# Shaping a nanobody against a PqqD family protein

The target is a PqqD family protein from Candidatus Altarchaeota.

Target sequence: MICPKAKGINKKSTGFKPVLVNDNEKAFIVDPKVFIVWSLCNGKNTIDDIRHKLEHKLGLGKKERIDVNILDVLSSLERIGLIEDQKLPAAT

Starting nanobody, numbered sequentially along the chain: QVQLQESGGGLVQPGGSLRLSCAASGTDLILISVGWYRQAPGKERELVASIMFLDNTNYAESVEGRFTISRDNVKNTLYLQMNSLKPEDTAMYYCRDETNDSWGQGTQVTVSS

Predicted complex (target, then binder):
Amino acid sequence: MICPKAKGINKKSTGFKPVLVNDNEKAFIVDPKVFIVWSLCNGKNTIDDIRHKLEHKLGLGKKERIDVNILDVLSSLERIGLIEDQKLPAAT
Amino acid sequence: QVQLQESGGGLVQPGGSLRLSCAASGTDLILISVGWYRQAPGKERELVASIMFLDNTNYAESVEGRFTISRDNVKNTLYLQMNSLKPEDTAMYYCRDETNDSWGQGTQVTVSS
């Protein structure tokens, strides 16, 4: 997974819990920080770009870097159809 | 529909150990906040431990150092390792999906000599 791209839509709700709907019309309520990760998947951000931007949005310093959990979150989002791996890298 | 199934409760002597399991379906545990709660007879349900995004954990003061929460993303299962059990830990233990506000059915833990 190089530059993940978000699929589906964010269903706007009156609650404070994000709801993401995949292309099969399945809805998932996700943690707000997972929603931030999903929203950063624009097909152009690398995983490292996503990590740095997430750390910035959360107010984390360099000592509190997020190294492990991003890949697991992205793998889960891909499995449920909320992201796709960018299959058209610029180099190939 | 999120579904949670607890297991691993039982009768144990003081100082003993148990590991509780919570198998989840309908969502992946890594996408949500989850935790263990307990309710002793005649008491309100209280938070025991939670695990959030980034594997940040919180523990009730009464269990810190004795209990460990963990998540297995392959099995999609939440665990609570309970060591150095005390009679005061006797309660019904519940797994909760805090993001979807879903509860499991509970598993009884009884610590008695």

All structures and mutation effects here come from computer predictions, not measurements.

## CDR2 and CDR3

Round 1 combines M52D and T99R, and the pair is predicted to be helpful. The binder's Met52 has no consistent partner, whereas Asp52 forms a salt bridge with the target's Lys33. In CDR3, Thr99 hydrogen-bonds through its backbone to the target's Lys17 and rests against Ile29 and Val30. The longer Arg99 instead bonds to the Phe16 backbone and lies along Lys17, Ile29 and Pro32. The binder's Phe53 also gains a backbone hydrogen bond to the target's Asn69, while Glu98 loses one to Lys17. Either mutation could explain the gain, and both carry forward.

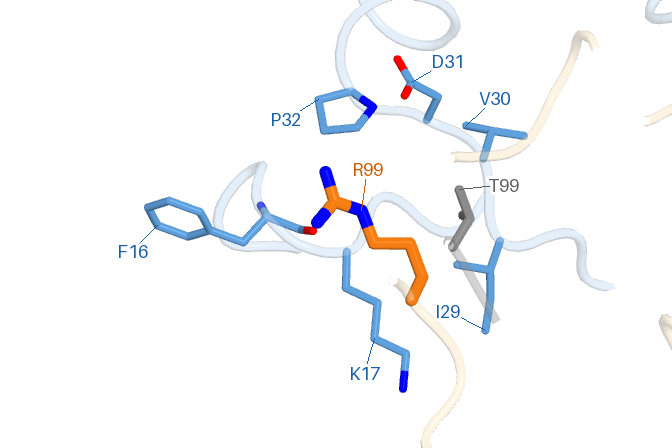
T99R near the target's Phe16, Lys17, Ile29 and Pro32, with the old side chain gray, the new one orange and target residues blue. Here and below, any dashes link polar atoms that lie close in one sampled model; the discussion ignores those that don't recur across predictions.

Round 2 tries R99V, and predicted binding is weaker than for the best design so far. Valine touches the target's Ile29, Val30 and Asp31 but has no polar tip to bond with Phe16. The binder's Ser33 also loses its hydrogen bond to Asp31. Arginine's reach seems to matter, and it stays.

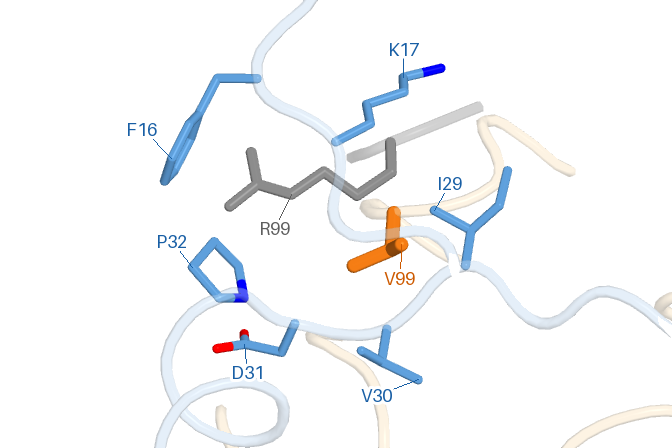
R99V among the target's Phe16, Lys17 and Ile29 through Pro32.

## CDR1 and the target's helices

In round 3, I30K is predicted to be very harmful. The binder's Ile30 sits against the target's Asp72 and Val73, while the lysine variant cannot be placed reliably. Lysine might look like a partner for Asp72, but a branched, nonpolar side chain probably covers Val73 better.

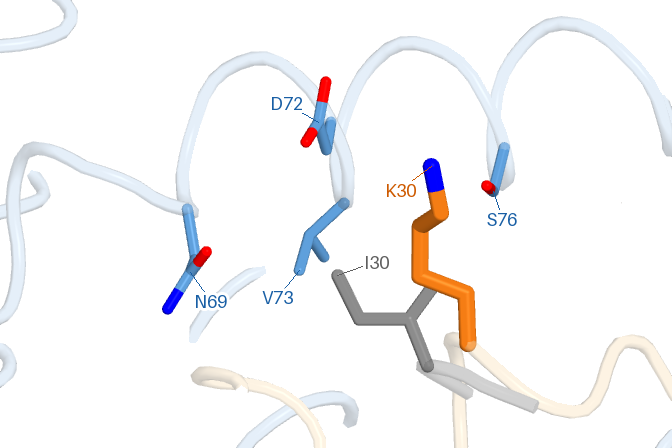
I30K beside the target's Asn69, Asp72, Val73 and Ser76.

Round 4 makes L31E, which is predicted to destabilize the complex severely. The binder's Leu31 nestles against the target's Val73, Ser76 and Leu77 and shares a backbone hydrogen bond with Asp31. With glutamate, no dependable binding arrangement emerges, plausibly because burying a charge in this oily patch is costly.

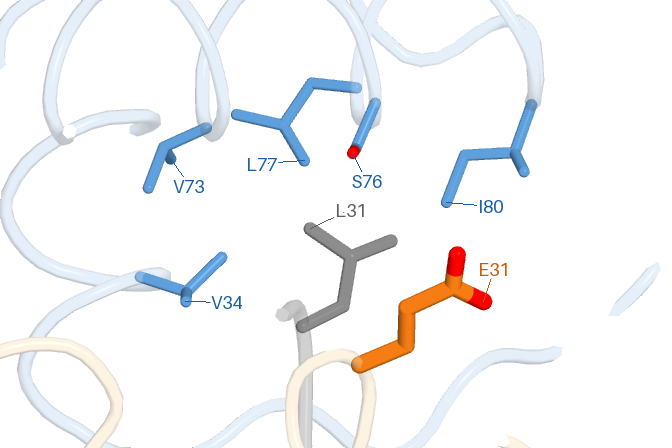
L31E near the target's Val34, Val73, Ser76, Leu77 and Ile80.

With L31D in round 5, predicted binding is again much weaker, and the nanobody's position is uncertain. Aspartate is closer to leucine in shape but presumably makes an equally poor neighbor for the target's Val73 and Leu77. Leu31 remains.

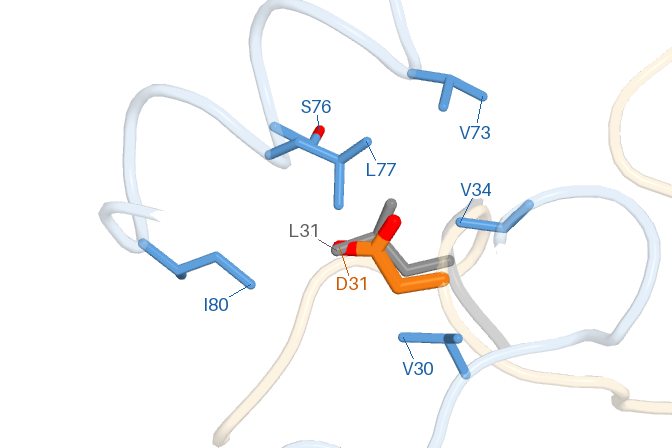
L31D, laid onto the earlier design's pose, near the target's Val34, Val73, Leu77 and Ile80.

## Around the target's Asp31 and Lys33

Round 6 tests D52Q, and the variant is predicted to bind far more weakly. The salt bridge to the target's Lys33 dwindles to a glancing touch, and the binder's Phe53 shifts from Asn69 toward Val68. Glutamine is polar but neutral, so the result suggests that Asp52's charge helps seat CDR2.

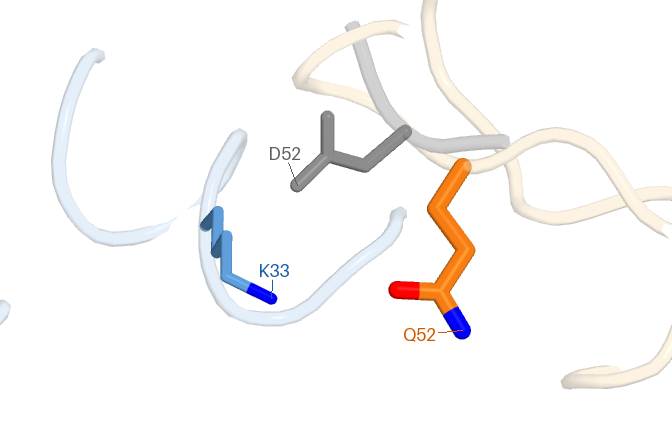
D52Q next to the target's Lys33.

S33G, in round 7, is predicted to be harmful. The binder's Ser33 hydrogen-bonds to the target's Asp31, which glycine only grazes. Arg99 picks up a salt bridge to that aspartate, but this apparently does not make up for the missing hydroxyl.

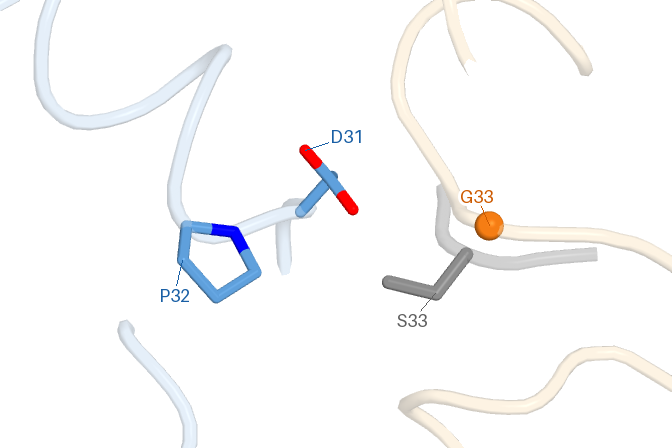
S33G beside the target's Asp31 and Pro32.

Round 8 pairs I32E with S33T, and predicted binding is far weaker. The binder's Ile32 only brushes the target's Ile29 and Asp31, with Ser33 supplying the hydrogen bond; the variant has no trustworthy placement. Glutamate might repel Asp31, or threonine's methyl might crowd it, but the two effects cannot be separated.

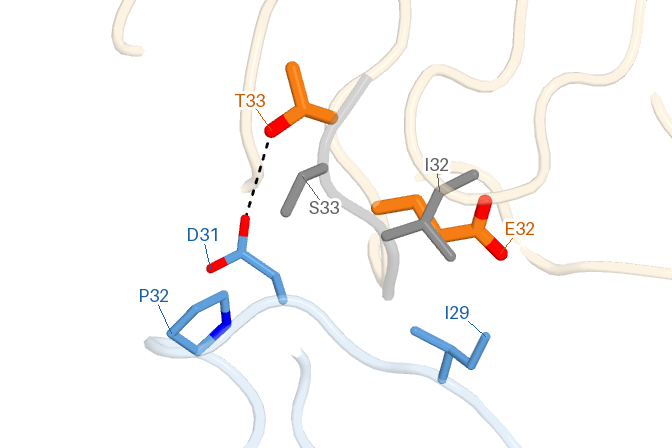
I32E and S33T near the target's Ile29, Asp31 and Pro32.

## The edge of CDR2

Round 9 introduces N58K, which is predicted to stabilize the complex. Neither asparagine nor lysine at this binder position makes lasting contact with the target, so the contacts do not explain the gain. Lys58 joins Asp52 and Arg99 in the best design so far.

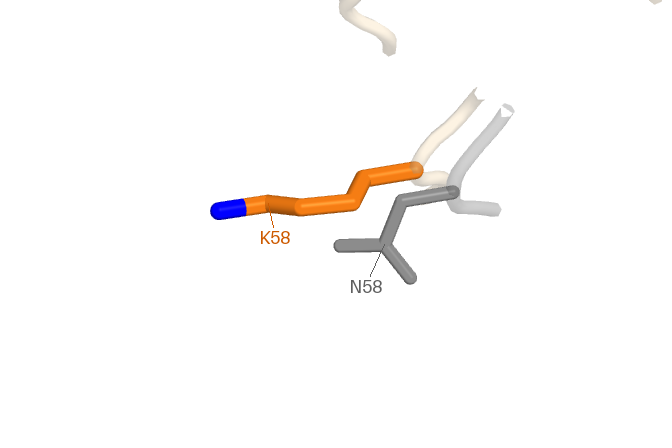
N58K, with no target residue close enough to draw.

## Both ends of the interface

Round 10 combines R99V with N100F, and together they are predicted to be very harmful. Phe100 reaches the target's Ile29, where Asn100 has no regular contact, but Val99 gives up arginine's hold on Phe16 and Pro32. The binder's Phe53 and Asp55 also lose contacts with the target's Asn69. Added nonpolar bulk does not rescue R99V, though phenylalanine's own effect is untested.

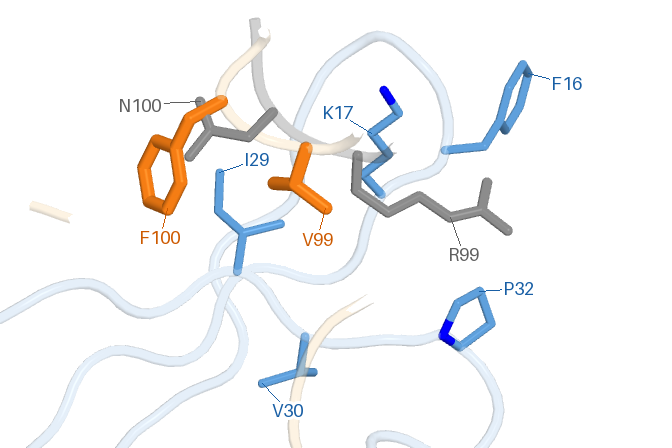
R99V and N100F near the target's Phe16, Lys17, Ile29 and Pro32.

In round 11, D28S is predicted to weaken binding. In CDR1, Asp28 both hydrogen-bonds to the target's Ser76 and forms a salt bridge with Arg79. Serine keeps only the hydrogen bond, which points to the charge as useful. A new bond from the binder's Asn73 to the target's Asp72 appears not to compensate.

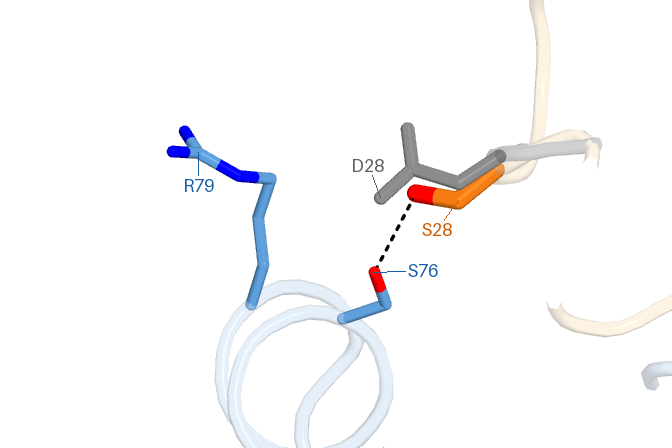
D28S beside the target's Ser76 and Arg79.

Round 12 tries R99S, and this design is also predicted to bind more weakly. Serine merely skims the target's Lys17 and Ile29 through Asp31, losing the Phe16 hydrogen bond and the Pro32 contact. Polar serine and nonpolar valine both fall short, suggesting that this position needs length.

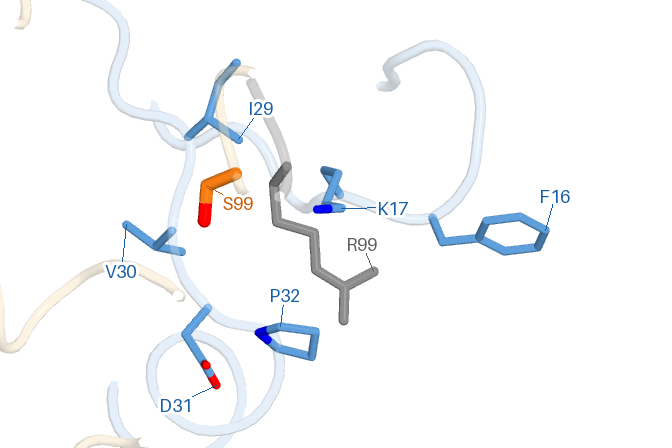
R99S among the target's Phe16, Lys17 and Ile29 through Pro32.

## CDR2 and neighboring contacts

F53H, in round 13, is predicted to destabilize the complex greatly. The binder's Phe53 fills a largely nonpolar hollow formed by the target's Lys33, Val34, Val37, Leu54, Asn69 and Val73. With histidine, the prediction finds no convincing fit. Its smaller, more polar ring is probably a poor match for those walls.

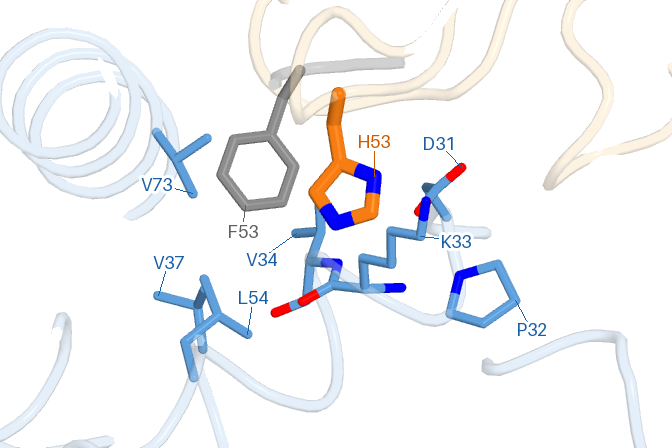
F53H, laid onto the earlier design's pose, near the target's Lys33, Val34, Val37, Leu54 and Val73.

Round 14 makes S33D and D52Q, and predicted binding is much weaker. The binder's Asp33 puts a negative charge beside the target's Asp31, replacing a hydrogen bond with likely repulsion, while Gln52 lets go of Lys33. The binder's Leu31 and Phe53 lose contacts too. D52Q alone is already predicted to be very harmful, so the share due to S33D is unclear.

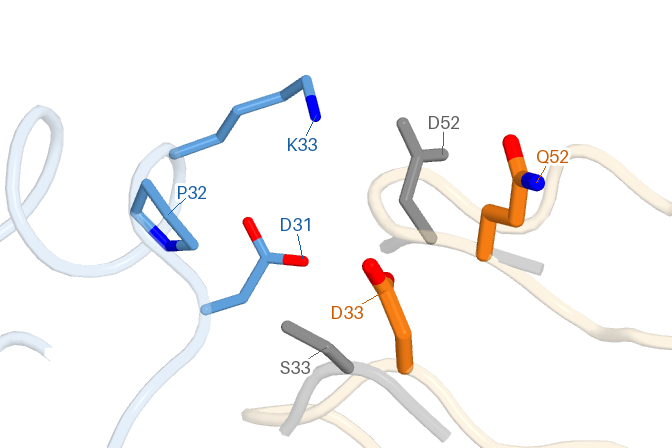
S33D and D52Q near the target's Asp31, Pro32 and Lys33.

Round 15 brings N56F and D97E, a combination predicted to be harmful. The binder's Asn56 hydrogen-bonds to the target's Lys63, whereas phenylalanine leans on Leu60 and Glu64. Position 97, in CDR3, hardly reaches the target's Ile29 with either acid. The lost hydrogen bond is the visible suspect, although neither mutation is tested alone.

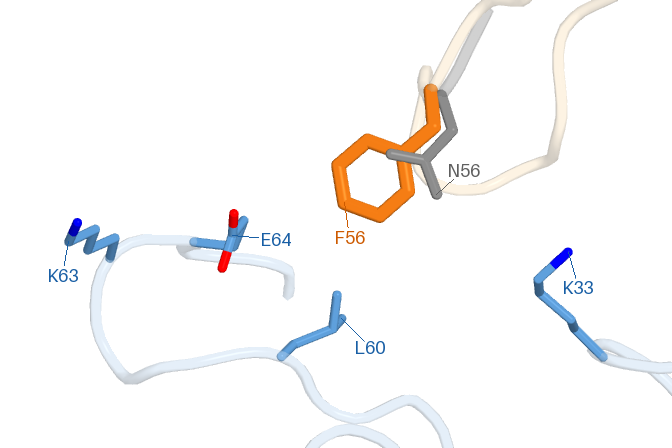
N56F near the target's Lys33, Leu60, Lys63 and Glu64.

## Along CDR1

In round 16, G26L with L31F is predicted to bind far more weakly. The binder's Gly26 only just meets the target's Phe28, while Leu31 fits against Val73, Ser76, Leu77 and Ile80. The variant's binding position is unresolved. Phenylalanine may be too bulky, or replacing glycine may distort the loop.

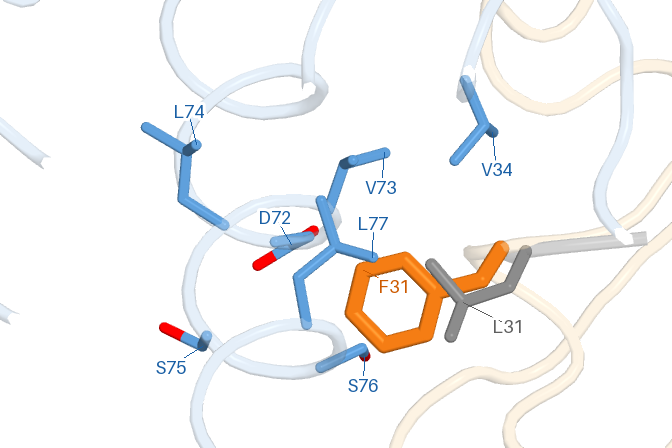
L31F, laid onto the earlier design's pose, near the target's Val34, Val73, Ser76 and Leu77.

Round 17 pairs G26S with L31M, and these milder substitutions are also predicted to be very harmful. Again no reliable complex emerges. Methionine is nonpolar but lacks the branched shape that leucine presents to the target's Val73 and Leu77. Both this variant and the previous one remove Gly26, however, so position 31 cannot be singled out.

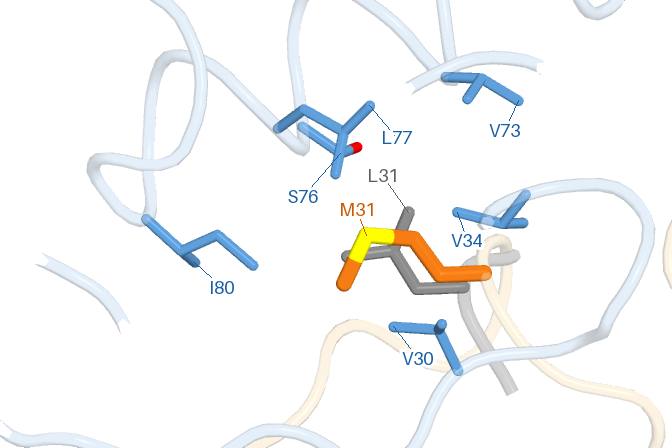
L31M near the target's Val34, Val73, Ser76, Leu77 and Ile80.

## What this target wants

The best design overall carries M52D, T99R and N58K. It is predicted to bind much more tightly than the starting nanobody, with a confidently modelled interface.

Final sequence: QVQLQESGGGLVQPGGSLRLSCAASGTDLILISVGWYRQAPGKERELVASIDFLDNTKYAESVEGRFTISRDNVKNTLYLQMNSLKPEDTAMYYCRDERNDSWGQGTQVTVSS

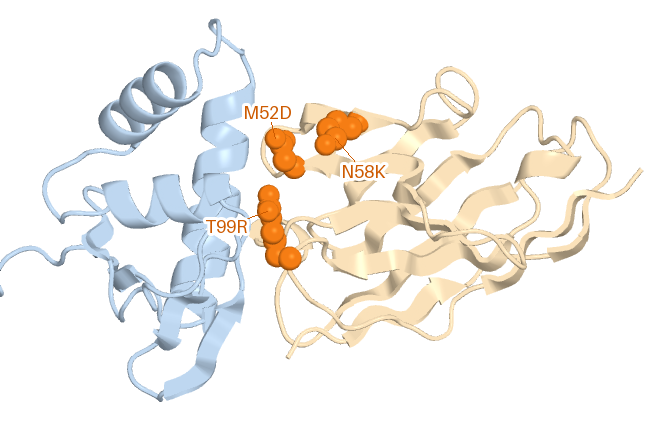
The final complex, with the target pale blue, the binder pale orange and side chains that differ from the start as orange spheres.

The predictions favor a nonpolar core on the target's helices: the binder's Ile30 against Val73, Leu31 against Val73, Leu77 and Ile80, and Phe53 in the hollow by Val34 and Val37.

Around that core, they favor matched polar partners. The binder's Asp28 and Asp52 supply negative charges for the target's Arg79 and Lys33, Ser33 offers a hydroxyl to Asp31, and the long Arg99 reaches the Phe16 backbone. Lys58 is favored for reasons the contacts leave open. The binder's Gly26 and Asn56 look worth keeping, though they are changed only in pairs.

The predictions argue against charges at binder positions 30 and 31, histidine at 53, neutral replacements for Asp28 or Asp52, glycine at 33 and short side chains at 99. More tentatively, they also discourage placing an acid next to the target's Asp31.